A nanobody against a DUF4157 domain-containing protein

The target was a DUF4157 domain-containing protein from Gammaproteobacteria, possibly a single domain of a longer chain. Its site combined helical surfaces, bearing both hydrophobic and charged side chains, with neighboring loops and the C-terminal tail.

Target sequence: MQELCASLLAFLLAAGATEAPLPPCPSLVVVAPETLARLACSGPCEAAGAYYAATAHSVYLPAGFDADDVQQRGILLHELVHYLQDLRGEFTRGDCHAGLLREVQAFRWQERYLQTQGAWQPVSMALLGYGCAGEPS

Starting nanobody (VHH): DVQLQASGGGSVQAGGSLRLSCVASQNISRFFLIGWYRQVPGSQRERVALILSGLAKYAGSVEGRFTISRDNAKNSIYLQMNNLKPEDSAVYYCRAIEDSDYWGQGTQVTVSS

A model of the two together, with the target as the first chain:
Amino acid sequence: MQELCASLLAFLLAAGATEAPLPPCPSLVVVAPETLARLACSGPCEAAGAYYAATAHSVYLPAGFDADDVQQRGILLHELVHYLQDLRGEFTRGDCHAGLLREVQAFRWQERYLQTQGAWQPVSMALLGYGCAGEPS
Amino acid sequence: DVQLQASGGGSVQAGGSLRLSCVASQNISRFFLIGWYRQVPGSQRERVALILSGLAKYAGSVEGRFTISRDNAKNSIYLQMNNLKPEDSAVYYCRAIEDSDYWGQGTQVTVSS
Repeated sequence: MQELCASLLAFLLAAGATEAPLPPCPSLVVVAPETLARLACSGPCEAAGAYYAATAHSVYLPAGFDADDVQQRGILLHELVHYLQDLRGEFTRGDCHAGLLREVQAFRWQERYLQTQGAWQPVSMALLGYGCAGEPS
Repeated sequence: DVQLQASGGGSVQAGGSLRLSCVASQNISRFFLIGWYRQVPGSQRERVALILSGLAKYAGSVEGRFTISRDNAKNSIYLQMNNLKPEDSAVYYCRAIEDSDYWGQGTQVTVSS
């Protein structure tokens, strides 16, 4: 797991999502899928594939996370983008619009990664469901 | 910092066509999300069309009638609007997202019956 995390951070550096020097990997914590859903959602939601918790400086992964699944690697990379954003101080703003911009970047790099792996999918379409009060996504 | 300049609005009879243009002050190939939104006074702004990751998506009310496109060489985003209806009357805003969320100033479209 640490080797995968380090390789994904190296990809993000090479792609231009961050600058040298690379930080160490965040804590990677395996949890039950129902625990992950509670951490990732404040109410009923679709099952999460991973979650970065800024308050814990940790990425939570579901039991049964498969490092050989390119889509699951892309999900971990998405949360590592949030880790890098947290290190840059981008989580000091709690408004919905700041959250939207953080998700846009995380999906952008996730799709870039999937493309390099020959497994591109339009995962950013999830942004169509991202709403801020009084503003469309 | 990016500026978006919207144009091409106007008055047209129902069944007519208009083409909206939005010119960016910087290279639009950098934008992850580009789109057109519209607003009627007293209502919330609504999504009309967008390109996200190279895929176009449309509101159900305009699908088949409107086409969003981009021309990276001209730093321009377009909305071709065909078979216009009175309910399409609104101020139309272009939007682009990269590192920030940029909005054009709007262009008025008025469709008379």

All structures and binding effects described here were computed, not measured. Residues are numbered sequentially along each chain, without an antibody numbering scheme.

In the starting model, the binder's CDR1 placed F32 against target V104, R108 and S124. CDR2 covered target M125 and L128 and their neighbors, CDR3 met H97, V104 and Q105, and the framework reached the tail. Each candidate was made from, and compared with, the best design so far, called the incumbent. All replacements were in the binder.

1. I34->M + L55->F + E98->D gave a better predicted binder, which became the incumbent. Position 34 in CDR1 had no steady target contact before or after. In CDR2, F55 kept the leucine's contact with target M125 but lost P122, while the backbone hydrogen bond of CDR3 residue 98 moved from target Q105 to R108. The whole binder shifted: its F32 reached target L127, its L33 met L100, and its Y37 left the tail for H97. No single replacement could be credited.

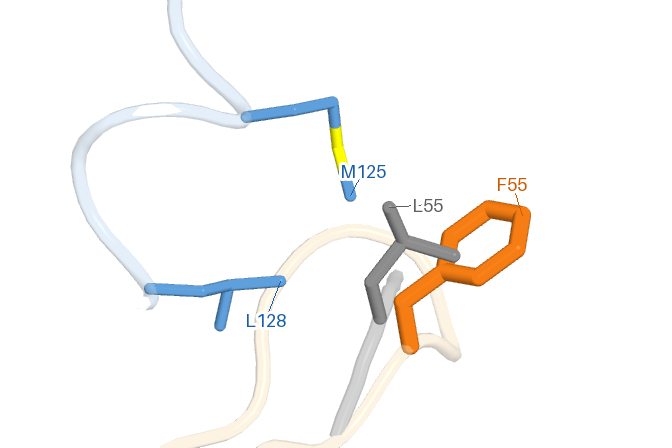
L55->F near target M125 and L128, with the old binder laid onto the new pose, the old side chain gray, the new one orange and target residues blue. Here and below, any dashes link polar atoms that lie close in one sampled model; the text goes by what most predictions agree on, which may be fewer bonds.

2. D101->A was predicted to destabilize the complex greatly and was discarded. This CDR3 aspartate had rested against target L101; with alanine, the binder could not be placed reliably. A methyl group may have been too small, or too nonpolar, to support the same loop arrangement.

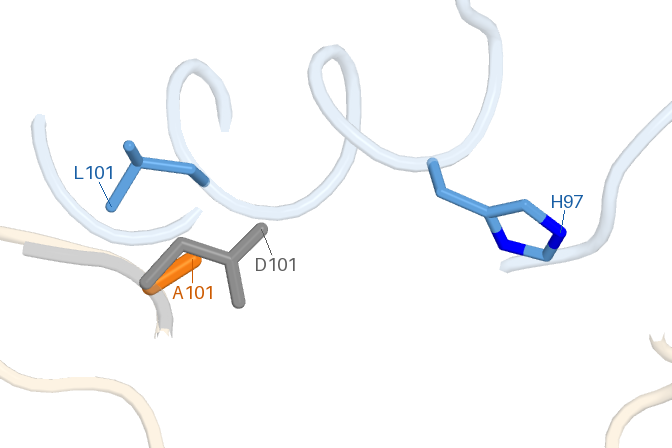
D101->A laid onto the incumbent's pose, with target H97 and L101.

3. L52->F + K57->I, both in CDR2, made a far poorer predicted binder, and the incumbent stayed. L52 had nestled among target M125, L127 and L128, with K57 also against L128. The candidate had no dependable binding geometry. Either a rigid ring or a branched chain might have fitted this hydrophobic patch badly.

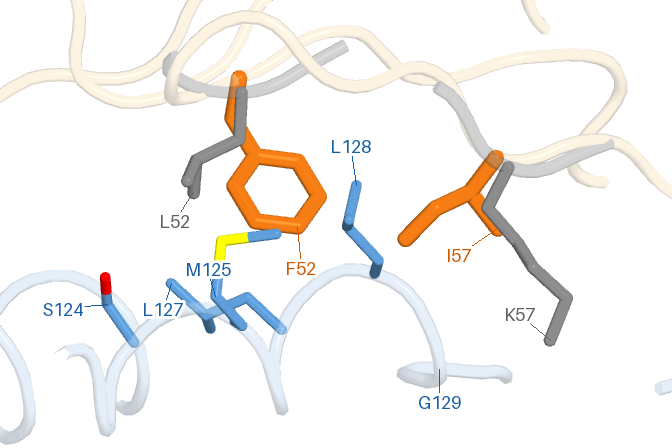
L52->F + K57->I laid onto the incumbent's pose, with target S124, M125, L127, L128 and G129.

4. K57->F alone yielded a far poorer predicted binder and was dropped. The lysine had lain against target L128, but no trustworthy complex emerged with phenylalanine. Lysine can offer flexible methylene groups to a leucine while keeping its charge in water, an arrangement the ring probably could not imitate.

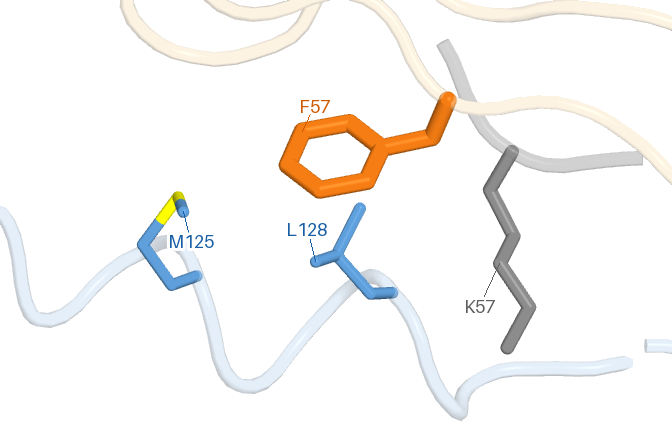
K57->F with target M125 and L128.

5. With L50->F in CDR2, the predicted destabilization was large, so leucine remained. Both side chains contacted target L128. Elsewhere, binder R47 gained a hydrogen bond to the backbone of target Y130, and binder R95 lost contact with target L100. The larger ring may have disturbed the wider fit, although these changes hardly explained so large a penalty.

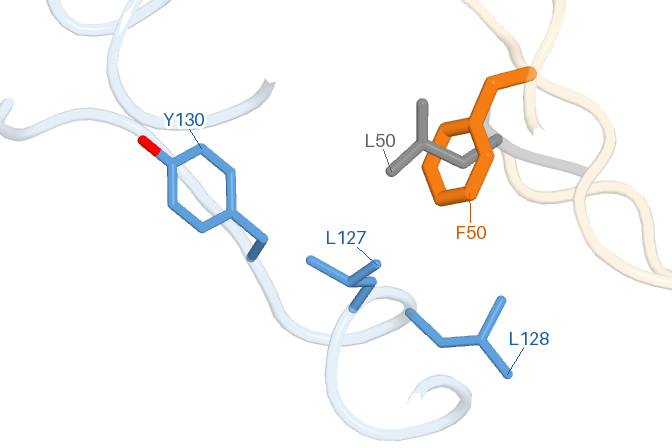
L50->F with target L127, L128 and Y130.

6. I51->L + S100->D produced a poorer predicted binder and was not kept. CDR2 position 51 had no steady target contact in either form, and CDR3 position 100 only grazed target L101 throughout. Binder R47 again found the backbone of target Y130, while binder F32 lost target L127. The cost was probably indirect, perhaps through loop shape or added charge.

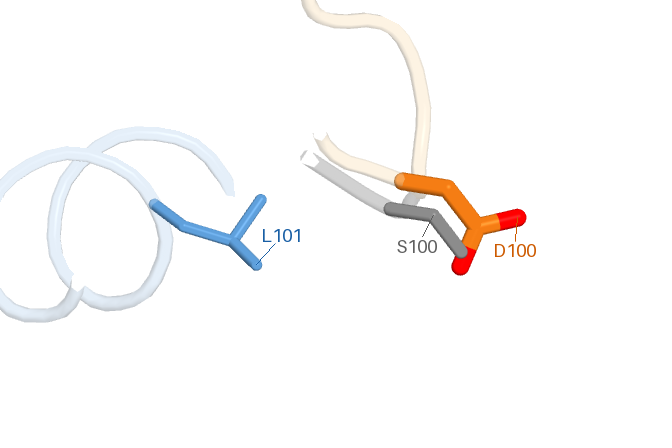
S100->D with target L101.

7. F55->K was predicted to stabilize the complex, and this candidate became the incumbent. Lysine lay against target M125 as phenylalanine had, suggesting that an aliphatic stem sufficed there. Binder L52 gained contact with target S124, and binder R47 bonded to the backbone of target Y130. That bond had also appeared in two rejected candidates, so it was no guarantee of improvement.

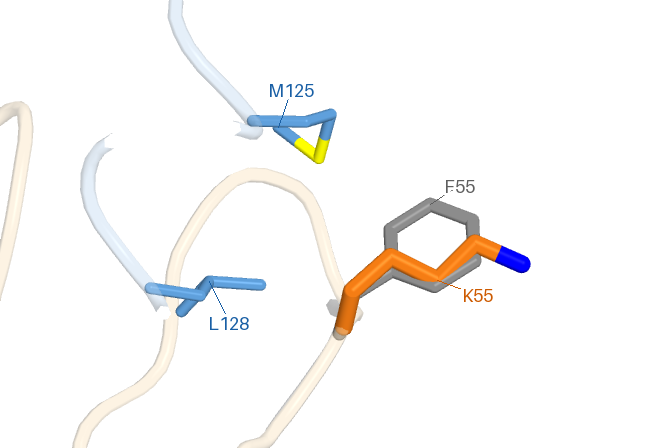
F55->K with target M125 and L128.

8. The candidate carrying F32->Y + S53->F was a much poorer predicted binder and was set aside. F32 had sat among target V104, R108, S124 and L127, whereas S53 in CDR2 had only brushed M125. The new complex was too uncertain to interpret. A hydroxyl in the close surroundings of position 32 might have been costly, but the two effects could not be separated.

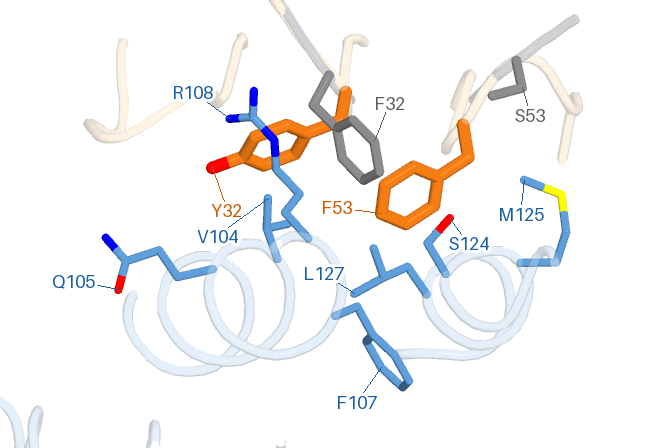
F32->Y + S53->F laid onto the incumbent's pose, with target V104, Q105, F107, R108, S124, M125 and L127.

9. D99->Q in CDR3 was predicted to destabilize the complex severely, and aspartate stayed. The residue's backbone hydrogen bond to target Q105 survived, but its salt bridge with target R108 vanished and the binder shifted. A neutral amide apparently could not stand in for a carboxylate beside this arginine.

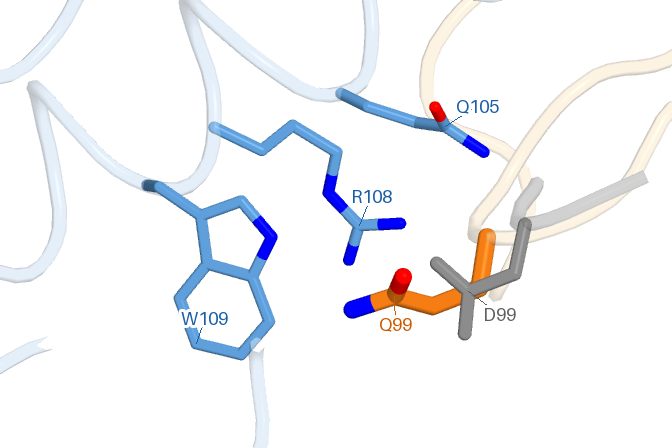
D99->Q with target Q105, R108 and W109.

10. S53->I gave a far poorer predicted binder and was rejected. Isoleucine made fuller contact with target M125 than serine had, yet binder R95 lost target L100. Added hydrophobic contact was thus not enough; branching next to the backbone may have strained CDR2.

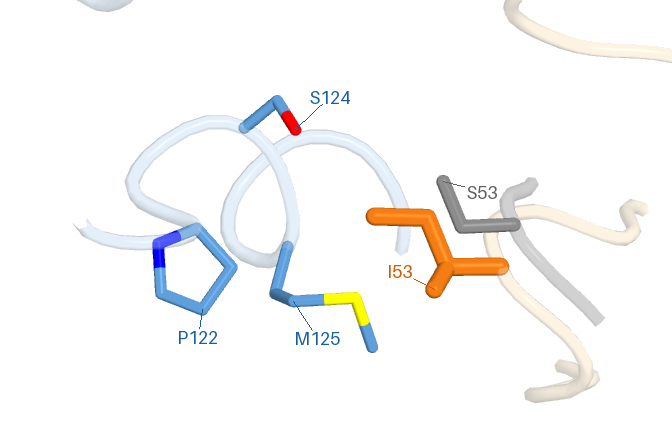
S53->I with target P122, S124 and M125.

11. For F32->W + L50->A, the prediction was a greatly destabilized complex, leaving the incumbent in place. F32 had engaged target V104, R108, S124 and L127, and L50 had covered L128. No reliable placement was found afterward. Crowding at the first position and a gap at the second were both plausible causes.

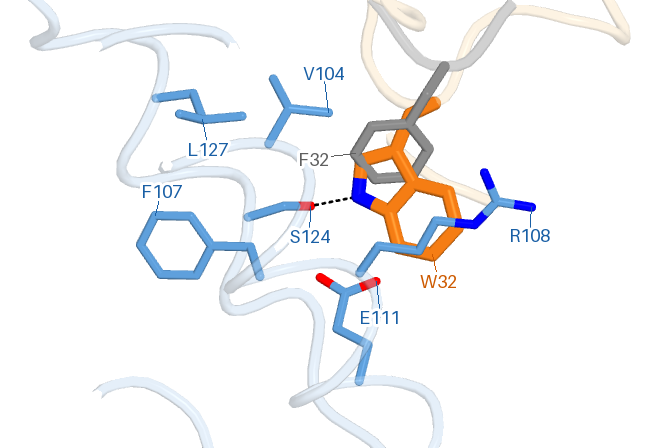
F32->W with target V104, F107, R108, E111, S124 and L127.

12. L33->M + D98->L resulted in a much poorer predicted binder and went no further. L33 in CDR1 had pressed against target L100 and V104, while D98 had only skimmed L101, V104 and R108. The candidate's orientation was unresolved. Losing either leucine's compact shape or an acid near target R108 could have mattered.

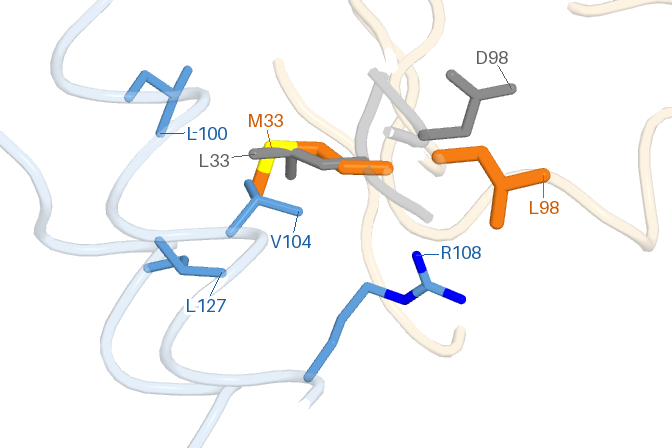
L33->M + D98->L with target L100, V104, R108 and L127.

13. I51->P + L52->F was predicted to destabilize the complex strongly and was discarded. I51 had scarcely reached target L128, but L52 had contacted S124, M125, L127 and L128. As in candidate 3, a design with F52 could not be positioned with confidence. That cast suspicion on the ring, though it was never tested alone and proline could itself have distorted CDR2.

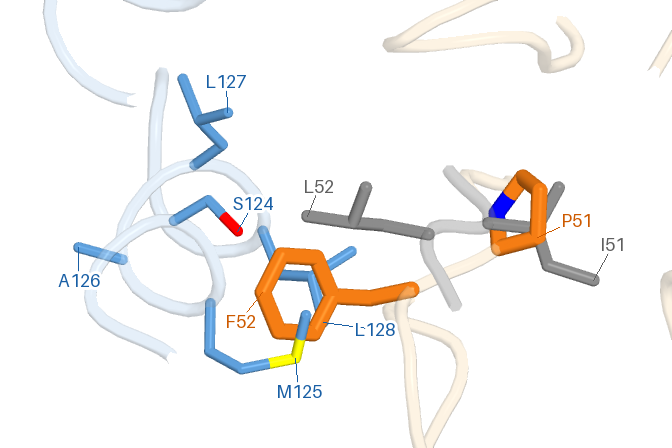
I51->P + L52->F laid onto the incumbent's pose, with target S124, M125, A126, L127 and L128.

14. S53->Y + Y58->S made a better predicted binder, and both CDR2 replacements entered the incumbent. Where serine had merely brushed target M125, Y53 lay against E111, W120, P122 and M125 and formed a hydrogen bond with E111. Position 58 had no steady target contact in either form. Binder R47 added packing against target Y130, while binder F32 and L52 lost target L127. Tyrosine's broad ring and polar tip plausibly suited this mixed surface, although its contribution was not isolated.

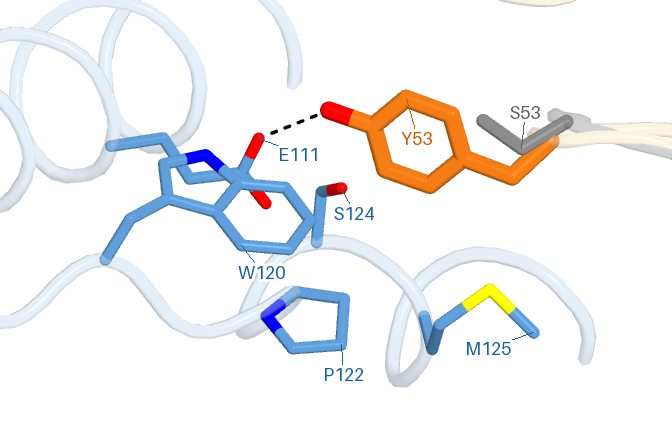
S53->Y with target E111, W120, P122, S124 and M125.

15. A56->T in CDR2 left predicted binding essentially unchanged, so the incumbent was retained. Alanine had made no steady contact, and threonine only just reached target L128. Binder R47 lost its hydrogen bond to the backbone of target P136. Position 56 seemed peripheral enough to accept a modest increase in size.

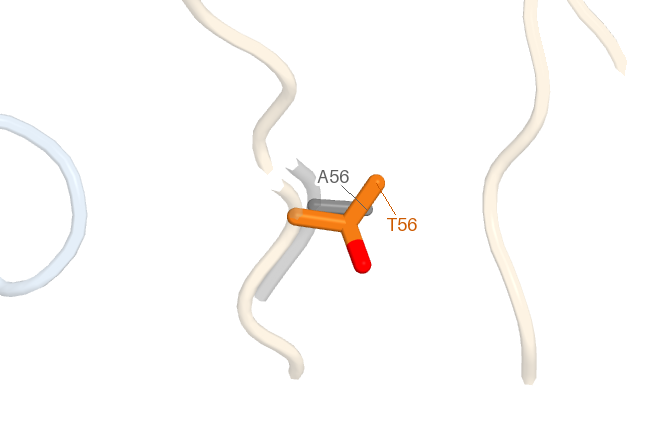
A56->T, with no target residue near enough to be drawn.

16. F32->I + Y53->Q + D101->E yielded a far poorer predicted binder and was dropped. I32 kept target V104 and R108 but lost S124. Q53 retained only target M125, giving up W120, P122 and the hydrogen bond to E111, while E101 still met target L101. Binder L52 regained target L127, but binder L50 lost L128, and binder R47 lost its packing against Y130 and its backbone bond to E135. Removing two aromatic rings probably thinned the interface, though the blame could not be apportioned.

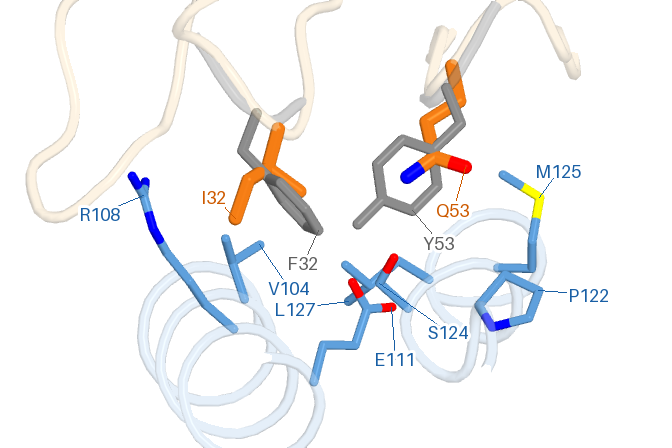
F32->I + Y53->Q with target V104, R108, E111, P122, S124, M125 and L127.

17. D99->L was predicted to destabilize the complex and was not adopted. Like glutamine earlier, leucine preserved the backbone hydrogen bond to target Q105 and forfeited the salt bridge with R108. Neighboring binder D98 also lost its backbone bond to that arginine. Setbacks with both a polar and a nonpolar substitute pointed to the negative charge as the useful feature.

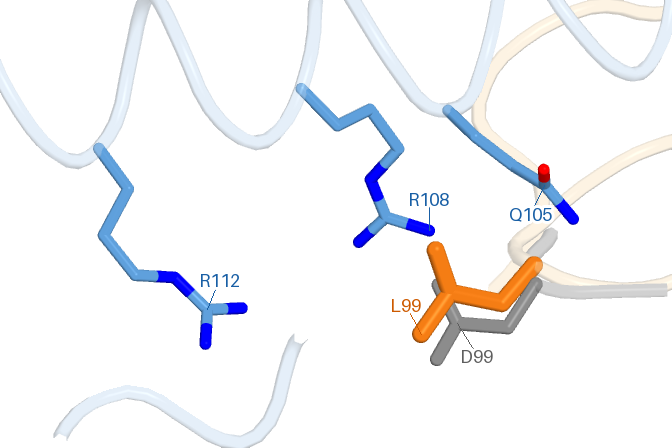
D99->L with target Q105, R108 and R112.

18. With L50->W + D101->H, the candidate was a much poorer predicted binder, and the incumbent stood. The original residues had contacted target L128 and L101, respectively; their successors gave no credible binding geometry. Both positions had already responded badly to single replacements, so either larger ring might have been responsible.

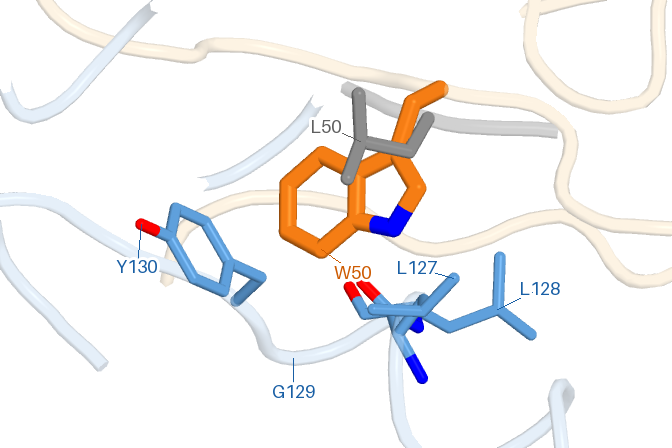
L50->W laid onto the incumbent's pose, with target L127, L128, G129 and Y130.

The best design overall was candidate 14, a far better predicted binder than the starting nanobody, with a confidently modelled interface. Relative to the start, it carried I34->M + S53->Y + L55->K + Y58->S + E98->D.

Final sequence: DVQLQASGGGSVQAGGSLRLSCVASQNISRFFLMGWYRQVPGSQRERVALILYGKAKSAGSVEGRFTISRDNAKNSIYLQMNNLKPEDSAVYYCRAIDDSDYWGQGTQVTVSS

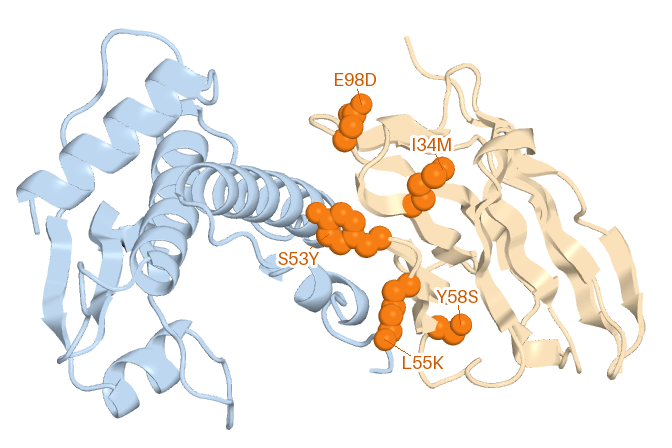
The whole final complex, with the target pale blue, the binder pale orange and side chains that differ from the start as orange spheres.

The predictions favored a closely fitted hydrophobic center bordered by specific polar partners. Binder F32, L33 and I97 covered the target helix around L100 and V104, while binder L50, L52 and K57 gathered around target L128. At the borders, the preferred binder residues were an aspartate at 99 to pair with target R108, another at 101 beside target L101, and lysine over phenylalanine at 55. Tyrosine at 53, introduced together with serine at 58, offered a ring to target W120, P122 and M125 and a hydrogen bond to E111. Binder Y37, R45, R95 and W103 surrounded target H97, and framework R47 held Y130, E135 and P136, although these positions were never varied.

The predictions argued most directly against removing the charge at binder position 99, and against alanine at 101, isoleucine at 53 or phenylalanine at 50 or 57. Replacements of F32, L33 and L52 also fared badly, but only combinations were tested. On this surface, the models favored matching shape and polarity over simply adding hydrophobic bulk.